Sequence edits to a minibinder against a toxin-antitoxin system protein

The target was the cytotoxic translational repressor of a toxin-antitoxin stability system from candidate division MSBL1.

Target sequence: MSESGPRKSVDIEVTSFFDSDAQDIADRHPEDWKRLSRALRRYERTGRGDIEKVSGTDNEIYRFKASRGLPRIFLLRAEGIEYLIGLEKRRTAYARHVLERMDDRAAEMLGVLDEEEP

Starting binder sequence: QLSAYELLQRFKRKHSAIFRLFFLYLARQLGIKVRASHITDDDLRALADRFKGKGDESADESLKDVFGEEDFEDLIRE

Backbone model:
Amino acid sequence: MSESGPRKSVDIEVTSFFDSDAQDIADRHPEDWKRLSRALRRYERTGRGDIEKVSGTDNEIYRFKASRGLPRIFLLRAEGIEYLIGLEKRRTAYARHVLERMDDRAAEMLGVLDEEEP
Amino acid sequence: QLSAYELLQRFKRKHSAIFRLFFLYLARQLGIKVRASHITDDDLRALADRFKGKGDESADESLKDVFGEEDFEDLIRE
């Protein structure tokens, strides 16, 4: 989408990191997966949603909350794209070790982006 | 009338990331193993074949249920 004014939609991409986190939830909690997907679609279309920048990380990472009881989605913002880099249960989505893991994933993703040519 | 395969191809083109999440859901419901980050044309055909065995109206209802009526109707108009 080519715009000079405020953007409403969001350009989102899925990473293999997200796939690794998604398998159990998609298998065991398919209705939760459908609810997550619909909430993320709304965010993609409108730019609106319950999203917060994660504190204490080296990279520009955001946590998306589809609803109170659902797993949190981790996003890396880079070069005008939001990359789905993780999915974590509500209970642990704020734990230090999870944040560190997302930061490591972000760093690895950014390294890959630097190596790819346009 | 669009086949299930044609509908899936249109969704893939229009909604690349979100299509992958919905496709993962549908594939798991139908017992097909896929990865959301790497959905191939063969994956699309495999899912479409599963709907073919269940009838065309079943495919439309499943896709409408998953993607939502607004996104589904937008696909049909294309």

All structures and effects of sequence changes described here were inferred by computation, not measured.

(1) The first variant carried A17T+R28S. In the binder's second helix, A17 lay against target I12 and R28 formed a salt bridge with target D27. The variant was predicted to bind about as strongly as the starting design, which was retained. T17 hydrogen-bonded to the backbone of target I12 and also reached E13, while S28 hydrogen-bonded to D27. Either both edits mattered little or their effects cancelled.

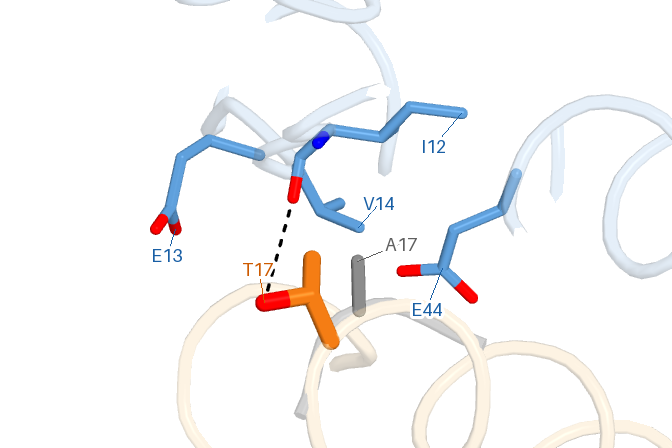
A17T beside target I12, E13, V14 and E44, with the old side chain in gray, the new one in orange and target residues in blue. The close-ups each come from a single predicted structure, whose polar contacts are dashed; the text follows the consensus of the predictions, so the two can differ.

(2) A36L changed a binder loop residue that only grazed target D19. Predicted affinity following this edit turned out much higher, and the variant became the best design so far. L36 contacted target V14, F18, D19 and W33 and made a backbone hydrogen bond to D19, while binder L21 gained contact with target L40. Leucine probably filled a hydrophobic patch that alanine was too short to reach.

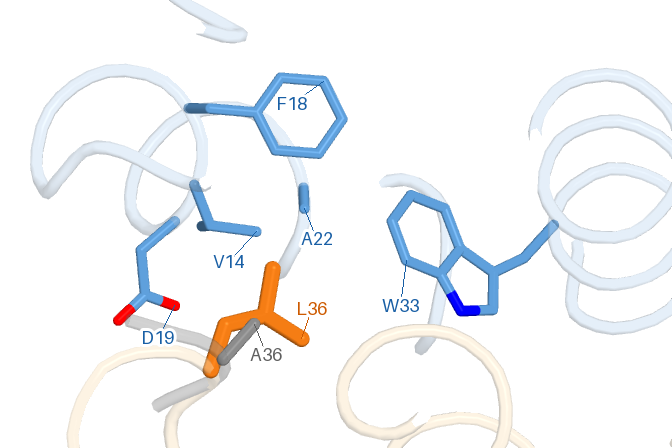
A36L with target V14, F18, D19, A22 and W33.

(3) K12R+S37M was made on the A36L design. Binder K12, in the first helix, had no persistent target contact, and binder S37, in the loop, hydrogen-bonded to target D19 through both backbone and side chain. With these edits the modelled binder held the target more tightly, and both were carried forward in the new best design so far. R12 also lacked a persistent contact. M37 kept the backbone bond and lay across target V14, T15, S16 and D19, while binder F22 lost contact with target R41. The broader surface covered by methionine was a plausible cause, but neither edit was tested alone.

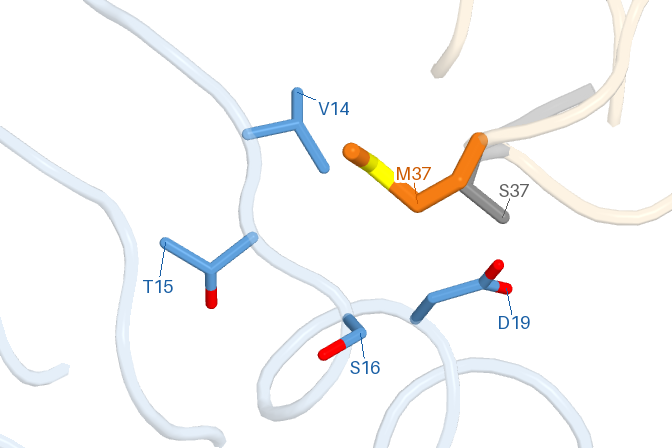
S37M with target V14, T15, S16 and D19.

(4) V66I enlarged a residue in the binder's fourth helix that brushed target K34 and R38. Its computed effect was to weaken binding, and it was not kept. I66 made a backbone hydrogen bond to target R38. Among several shifts elsewhere, binder R20 lost contact with target V14 and binder L36 with target W33. The larger side chain may have altered how the binder sat, although the contacts gave no clear explanation.

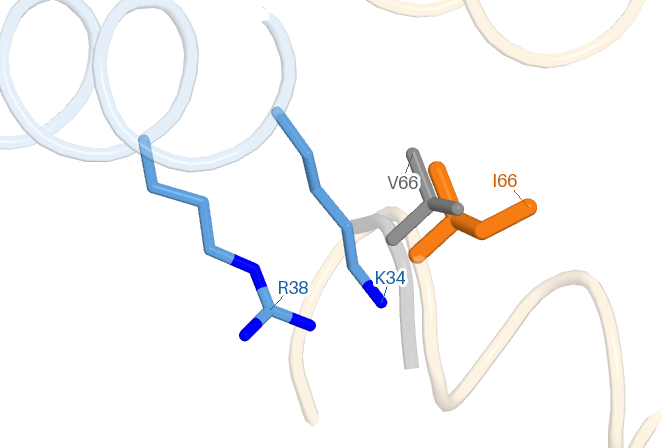
V66I with target K34 and R38.

(5) R35M replaced a binder loop arginine that lay against target D19 and Q23 and formed a salt bridge with D19. The binder bearing it was predicted to engage the target less tightly than the best design so far, so R35 stayed. M35 retained only the Q23 contact. Methionine offers a long chain but no charge, and losing the pairing with the acidic D19 was the likely cost.

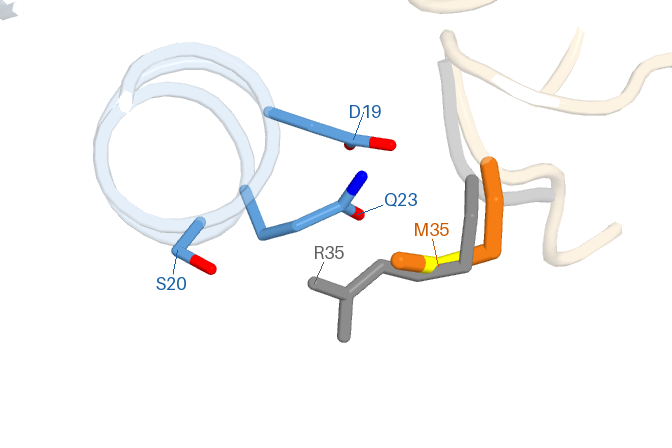
R35M with target D19, S20 and Q23.

(6) I18E altered a residue in the binder's second helix that rested on target L40, R41 and E44. The edit was expected to lower affinity sharply and was discarded. E18 formed a salt bridge with target R45, but lost L40 and sat close to the like charge of E44. Binder H15 also lost its hold on target R41. Charge repulsion and the missing hydrophobic contact probably outweighed this salt bridge and another gained between binder D71 and R45.

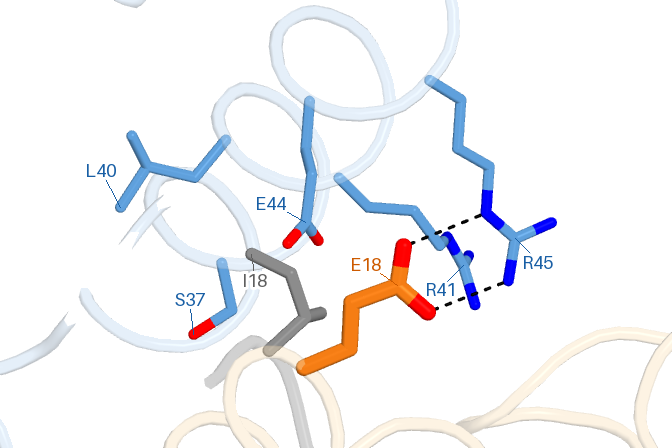
I18E with target S37, L40, R41, E44 and R45.

(7) H15Y changed the binder loop histidine that lay against target R41 and hydrogen-bonded to it. The variant was predicted to bind less strongly than the best design so far and was set aside. Y15 still touched R41, here without the hydrogen bond. The longer tyrosine may have suited the space beside this arginine less well than histidine.

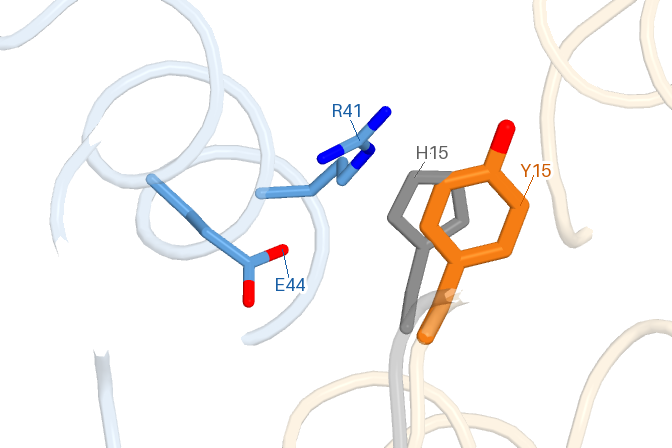
H15Y with target R41 and E44.

(8) K52E reversed a charge in the binder's third helix, at a position with no lasting target contact. Computed affinity turned out essentially unchanged, and the edit was not carried forward. E52 likewise made no lasting contact, although binder R35 gained a hydrogen bond to target S20. The position was probably too far from the interface for its charge to matter.

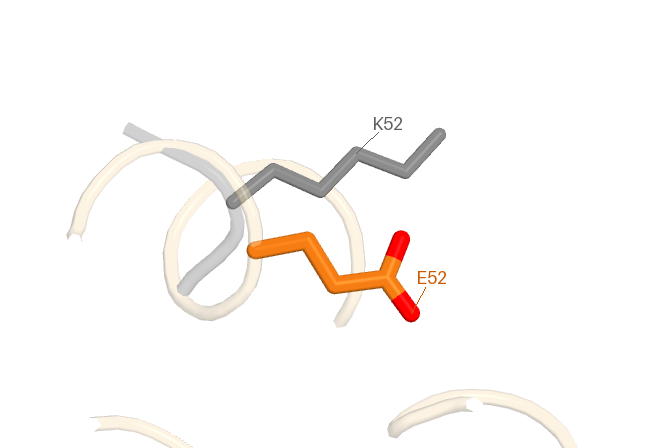
K52E, with no target residue near enough to be drawn.

(9) L24K placed lysine in the binder's second helix, where leucine had contacted target A26 and W33. With this edit the binder was predicted to hold the target far more loosely, and L24 was retained. The binder could not be placed reliably on the target, so no new contacts could be assigned. Burying a charged amine against alanine and tryptophan would be costly, which may have explained the result.

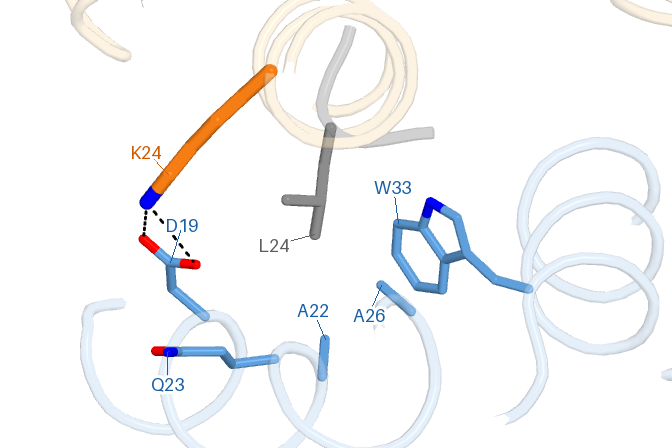
L24K with target D19, A22, Q23, A26 and W33.

(10) R20K+R28S changed two arginines in the binder's second helix. R20 lay against target V14, and R28 now hydrogen-bonded to target Q23 as well as pairing with D27. The predicted effect was to leave binding about as it was, and the best design so far stood. K20 preserved the V14 contact, as its similarly long hydrocarbon stem would allow. S28 only skimmed target A26, and binder L36 lost target W33. The polar bonds of R28 appeared dispensable in this setting.

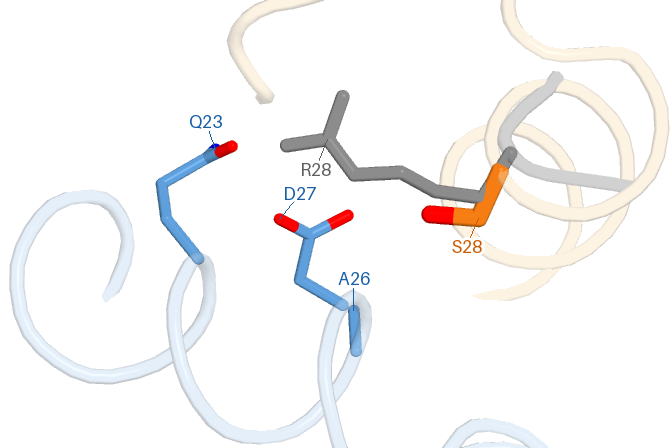
R28S with target Q23, A26 and D27.

(11) H15Y+V66I combined two earlier edits, at the binder histidine bonded to target R41 and the valine at the fringe of target K34 and R38. This binder was modelled as engaging the target less tightly than the best design so far and was dropped. Y15 did hydrogen-bond to R41 this time, and I66 contacted K34 and made a backbone bond to R38. Binder Y25 and L36 lost their contacts with target E31 and W33, respectively. Each edit had been unfavorable alone, and restoring the bond to R41 brought no recovery, so that bond alone was unlikely to explain the preference for histidine.

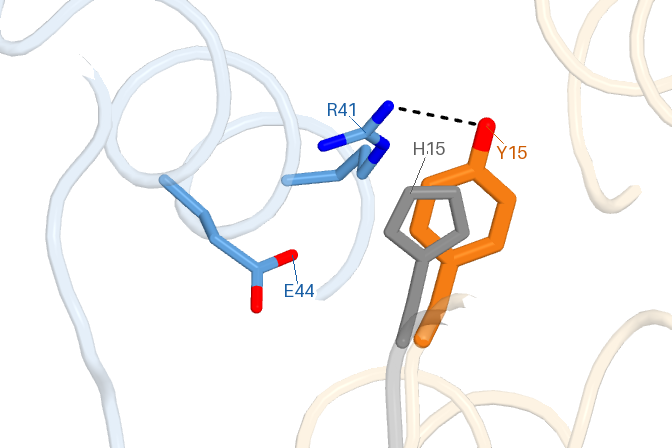
H15Y with target R41 and E44.

(12) I18M+R28S replaced the binder isoleucine resting on target L40, R41 and E44 and the arginine bonded to target Q23 and D27. The pair was expected to leave affinity roughly intact and was not adopted. M18 kept L40 and R41 and exchanged E44 for target S37, while S28 made only glancing contact with target A26 and P30. Unlike glutamate, methionine preserved a nonpolar surface against L40, which probably accounted for its being tolerated.

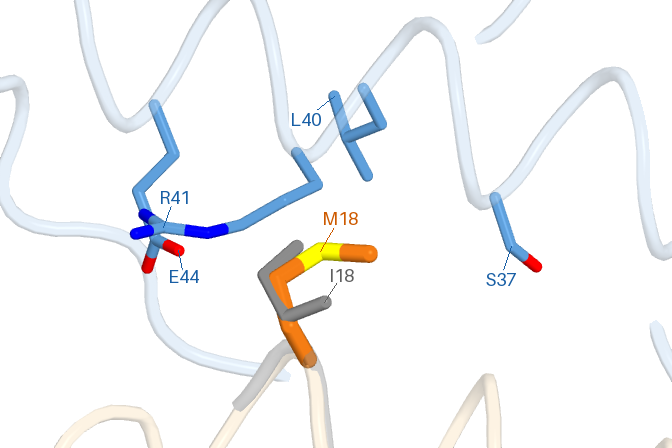
I18M with target S37, L40, R41 and E44.

(13) I18M was then made alone, again replacing the binder's contact with target L40, R41 and E44. The variant was predicted to bind about as strongly as the best design so far, which remained in place. M18 again lay against target S37, L40 and R41, and binder F22 regained target R41 while binder L36 lost target W33. Either hydrophobic residue apparently served at position 18, and comparison with variant 12 suggested that R28S had made little difference there.

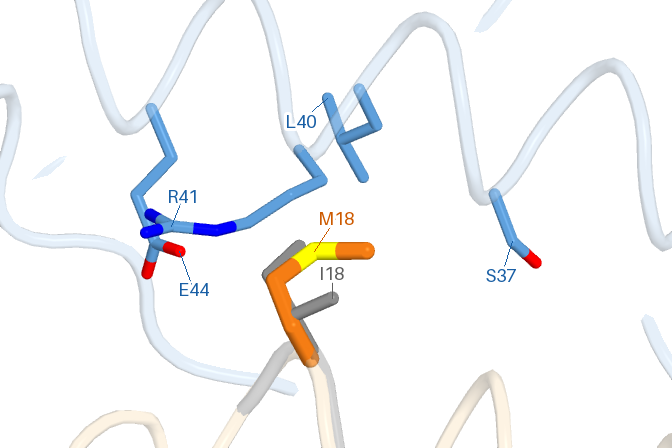
I18M with target S37, L40, R41 and E44.

(14) R28S+V66I removed the binder arginine bonded to target Q23 and D27 and enlarged the valine bordering target K34 and R38. Predicted affinity following these edits turned out much lower, and neither was kept. S28 scarcely reached target A26, and I66 again made a backbone bond to R38. The drop exceeded that for V66I alone, although R28S had been tolerated in other pairs. The bonds of R28 may have mattered more once position 66 was disturbed, but the contacts did not establish this.

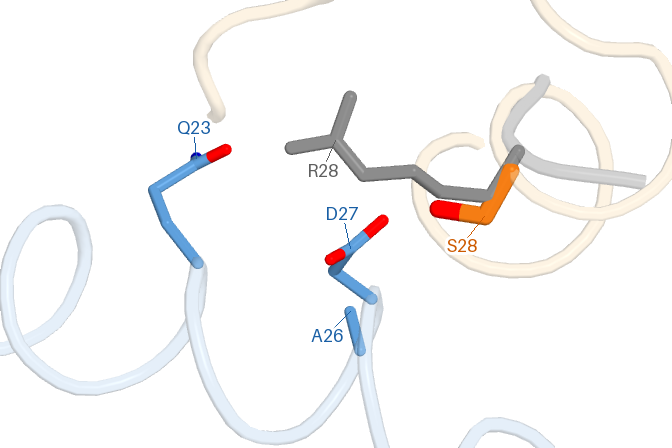
R28S with target Q23, A26 and D27.

(15) L24F+R35L changed the binder leucine lying against target A26 and W33 and the loop arginine contacting target D19 and Q23. The resulting binder was computed to hold the target far more loosely and was discarded. F24 extended its contacts to target A22 and Q23, whereas L35 lost the D19 salt bridge and only brushed D19 and Q23. Binder R20 and L21 lost target V14 and F18, respectively, and binder H15 lost its hydrogen bond to target R41. Losing the charge at position 35 probably hurt, as with R35M, and the bulky ring may have displaced the helix, but the two effects were not separated.

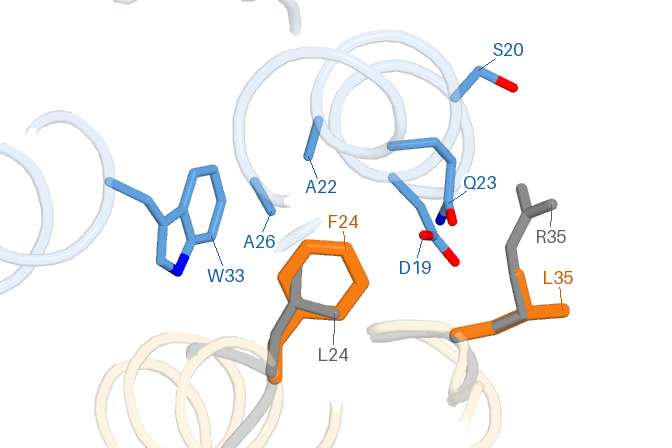
L24F+R35L with target D19, S20, A22, Q23, A26 and W33.

(16) R28I+L36R replaced the binder arginine bonded to target Q23 and D27 and the loop leucine seated against target V14, F18, D19 and W33. The predicted effect was to weaken binding greatly, and the edits were not retained. I28 touched target A26 and D27 without polar bonds. R36 contacted target D19 and Q23 and hydrogen-bonded to the D19 backbone, but left V14, F18 and W33, while binder M37 lost target V14 and T15. Vacating the hydrophobic patch was the likely main cause, given the gain from A36L, although a contribution from R28I could not be excluded.

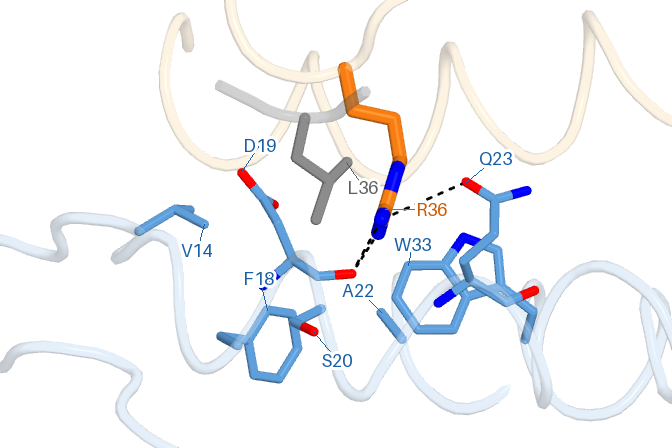
L36R with target V14, F18, D19, S20, A22, Q23 and W33.

The best design overall was variant 3, carrying K12R+A36L+S37M, which was predicted to bind far more strongly than the starting design and had a confidently modelled interface.

Final binder sequence: QLSAYELLQRFRRKHSAIFRLFFLYLARQLGIKVRLMHITDDDLRALADRFKGKGDESADESLKDVFGEEDFEDLIRE

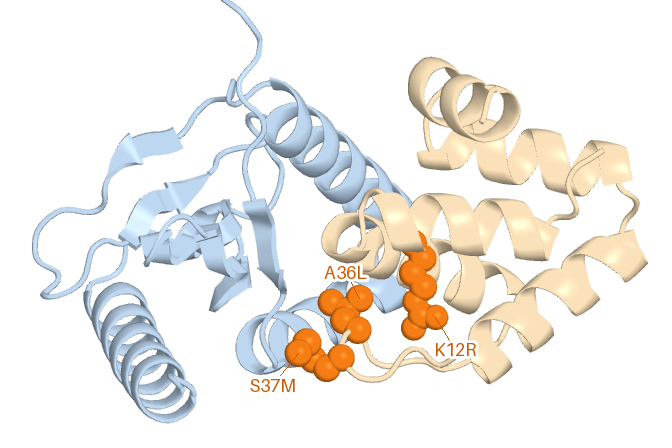
The final complex, with the target in pale blue, the binder in pale orange and side chains that differ from the start as orange spheres.

The predictions favored a binder that covered the target's hydrophobic surface with its second helix and the following loop. The clearest gain came from leucine at binder position 36, against target V14, F18 and W33. Methionine at 37, introduced together with K12R, extended that coverage. Leucine at 24 suited target A26 and W33, and isoleucine or methionine at 18 suited target L40. Binder L21, F22 and Y25 lined the target helix around W33 and S37, and binder D65 and D71 paired with target K34 and R41, but none of these was varied.

Around this core, the predictions favored arginine at binder position 35 opposite target D19, histidine over tyrosine at 15, and valine over isoleucine at 66. Positions 17, 20 and 52 tolerated the edits tried, as did 28 with serine except alongside V66I. The predictions argued against glutamate at 18, lysine at 24, loss of the charge at 35 and, on the evidence of a paired edit, arginine at 36. An added hydrogen bond or salt bridge did not make up for lost hydrophobic contact.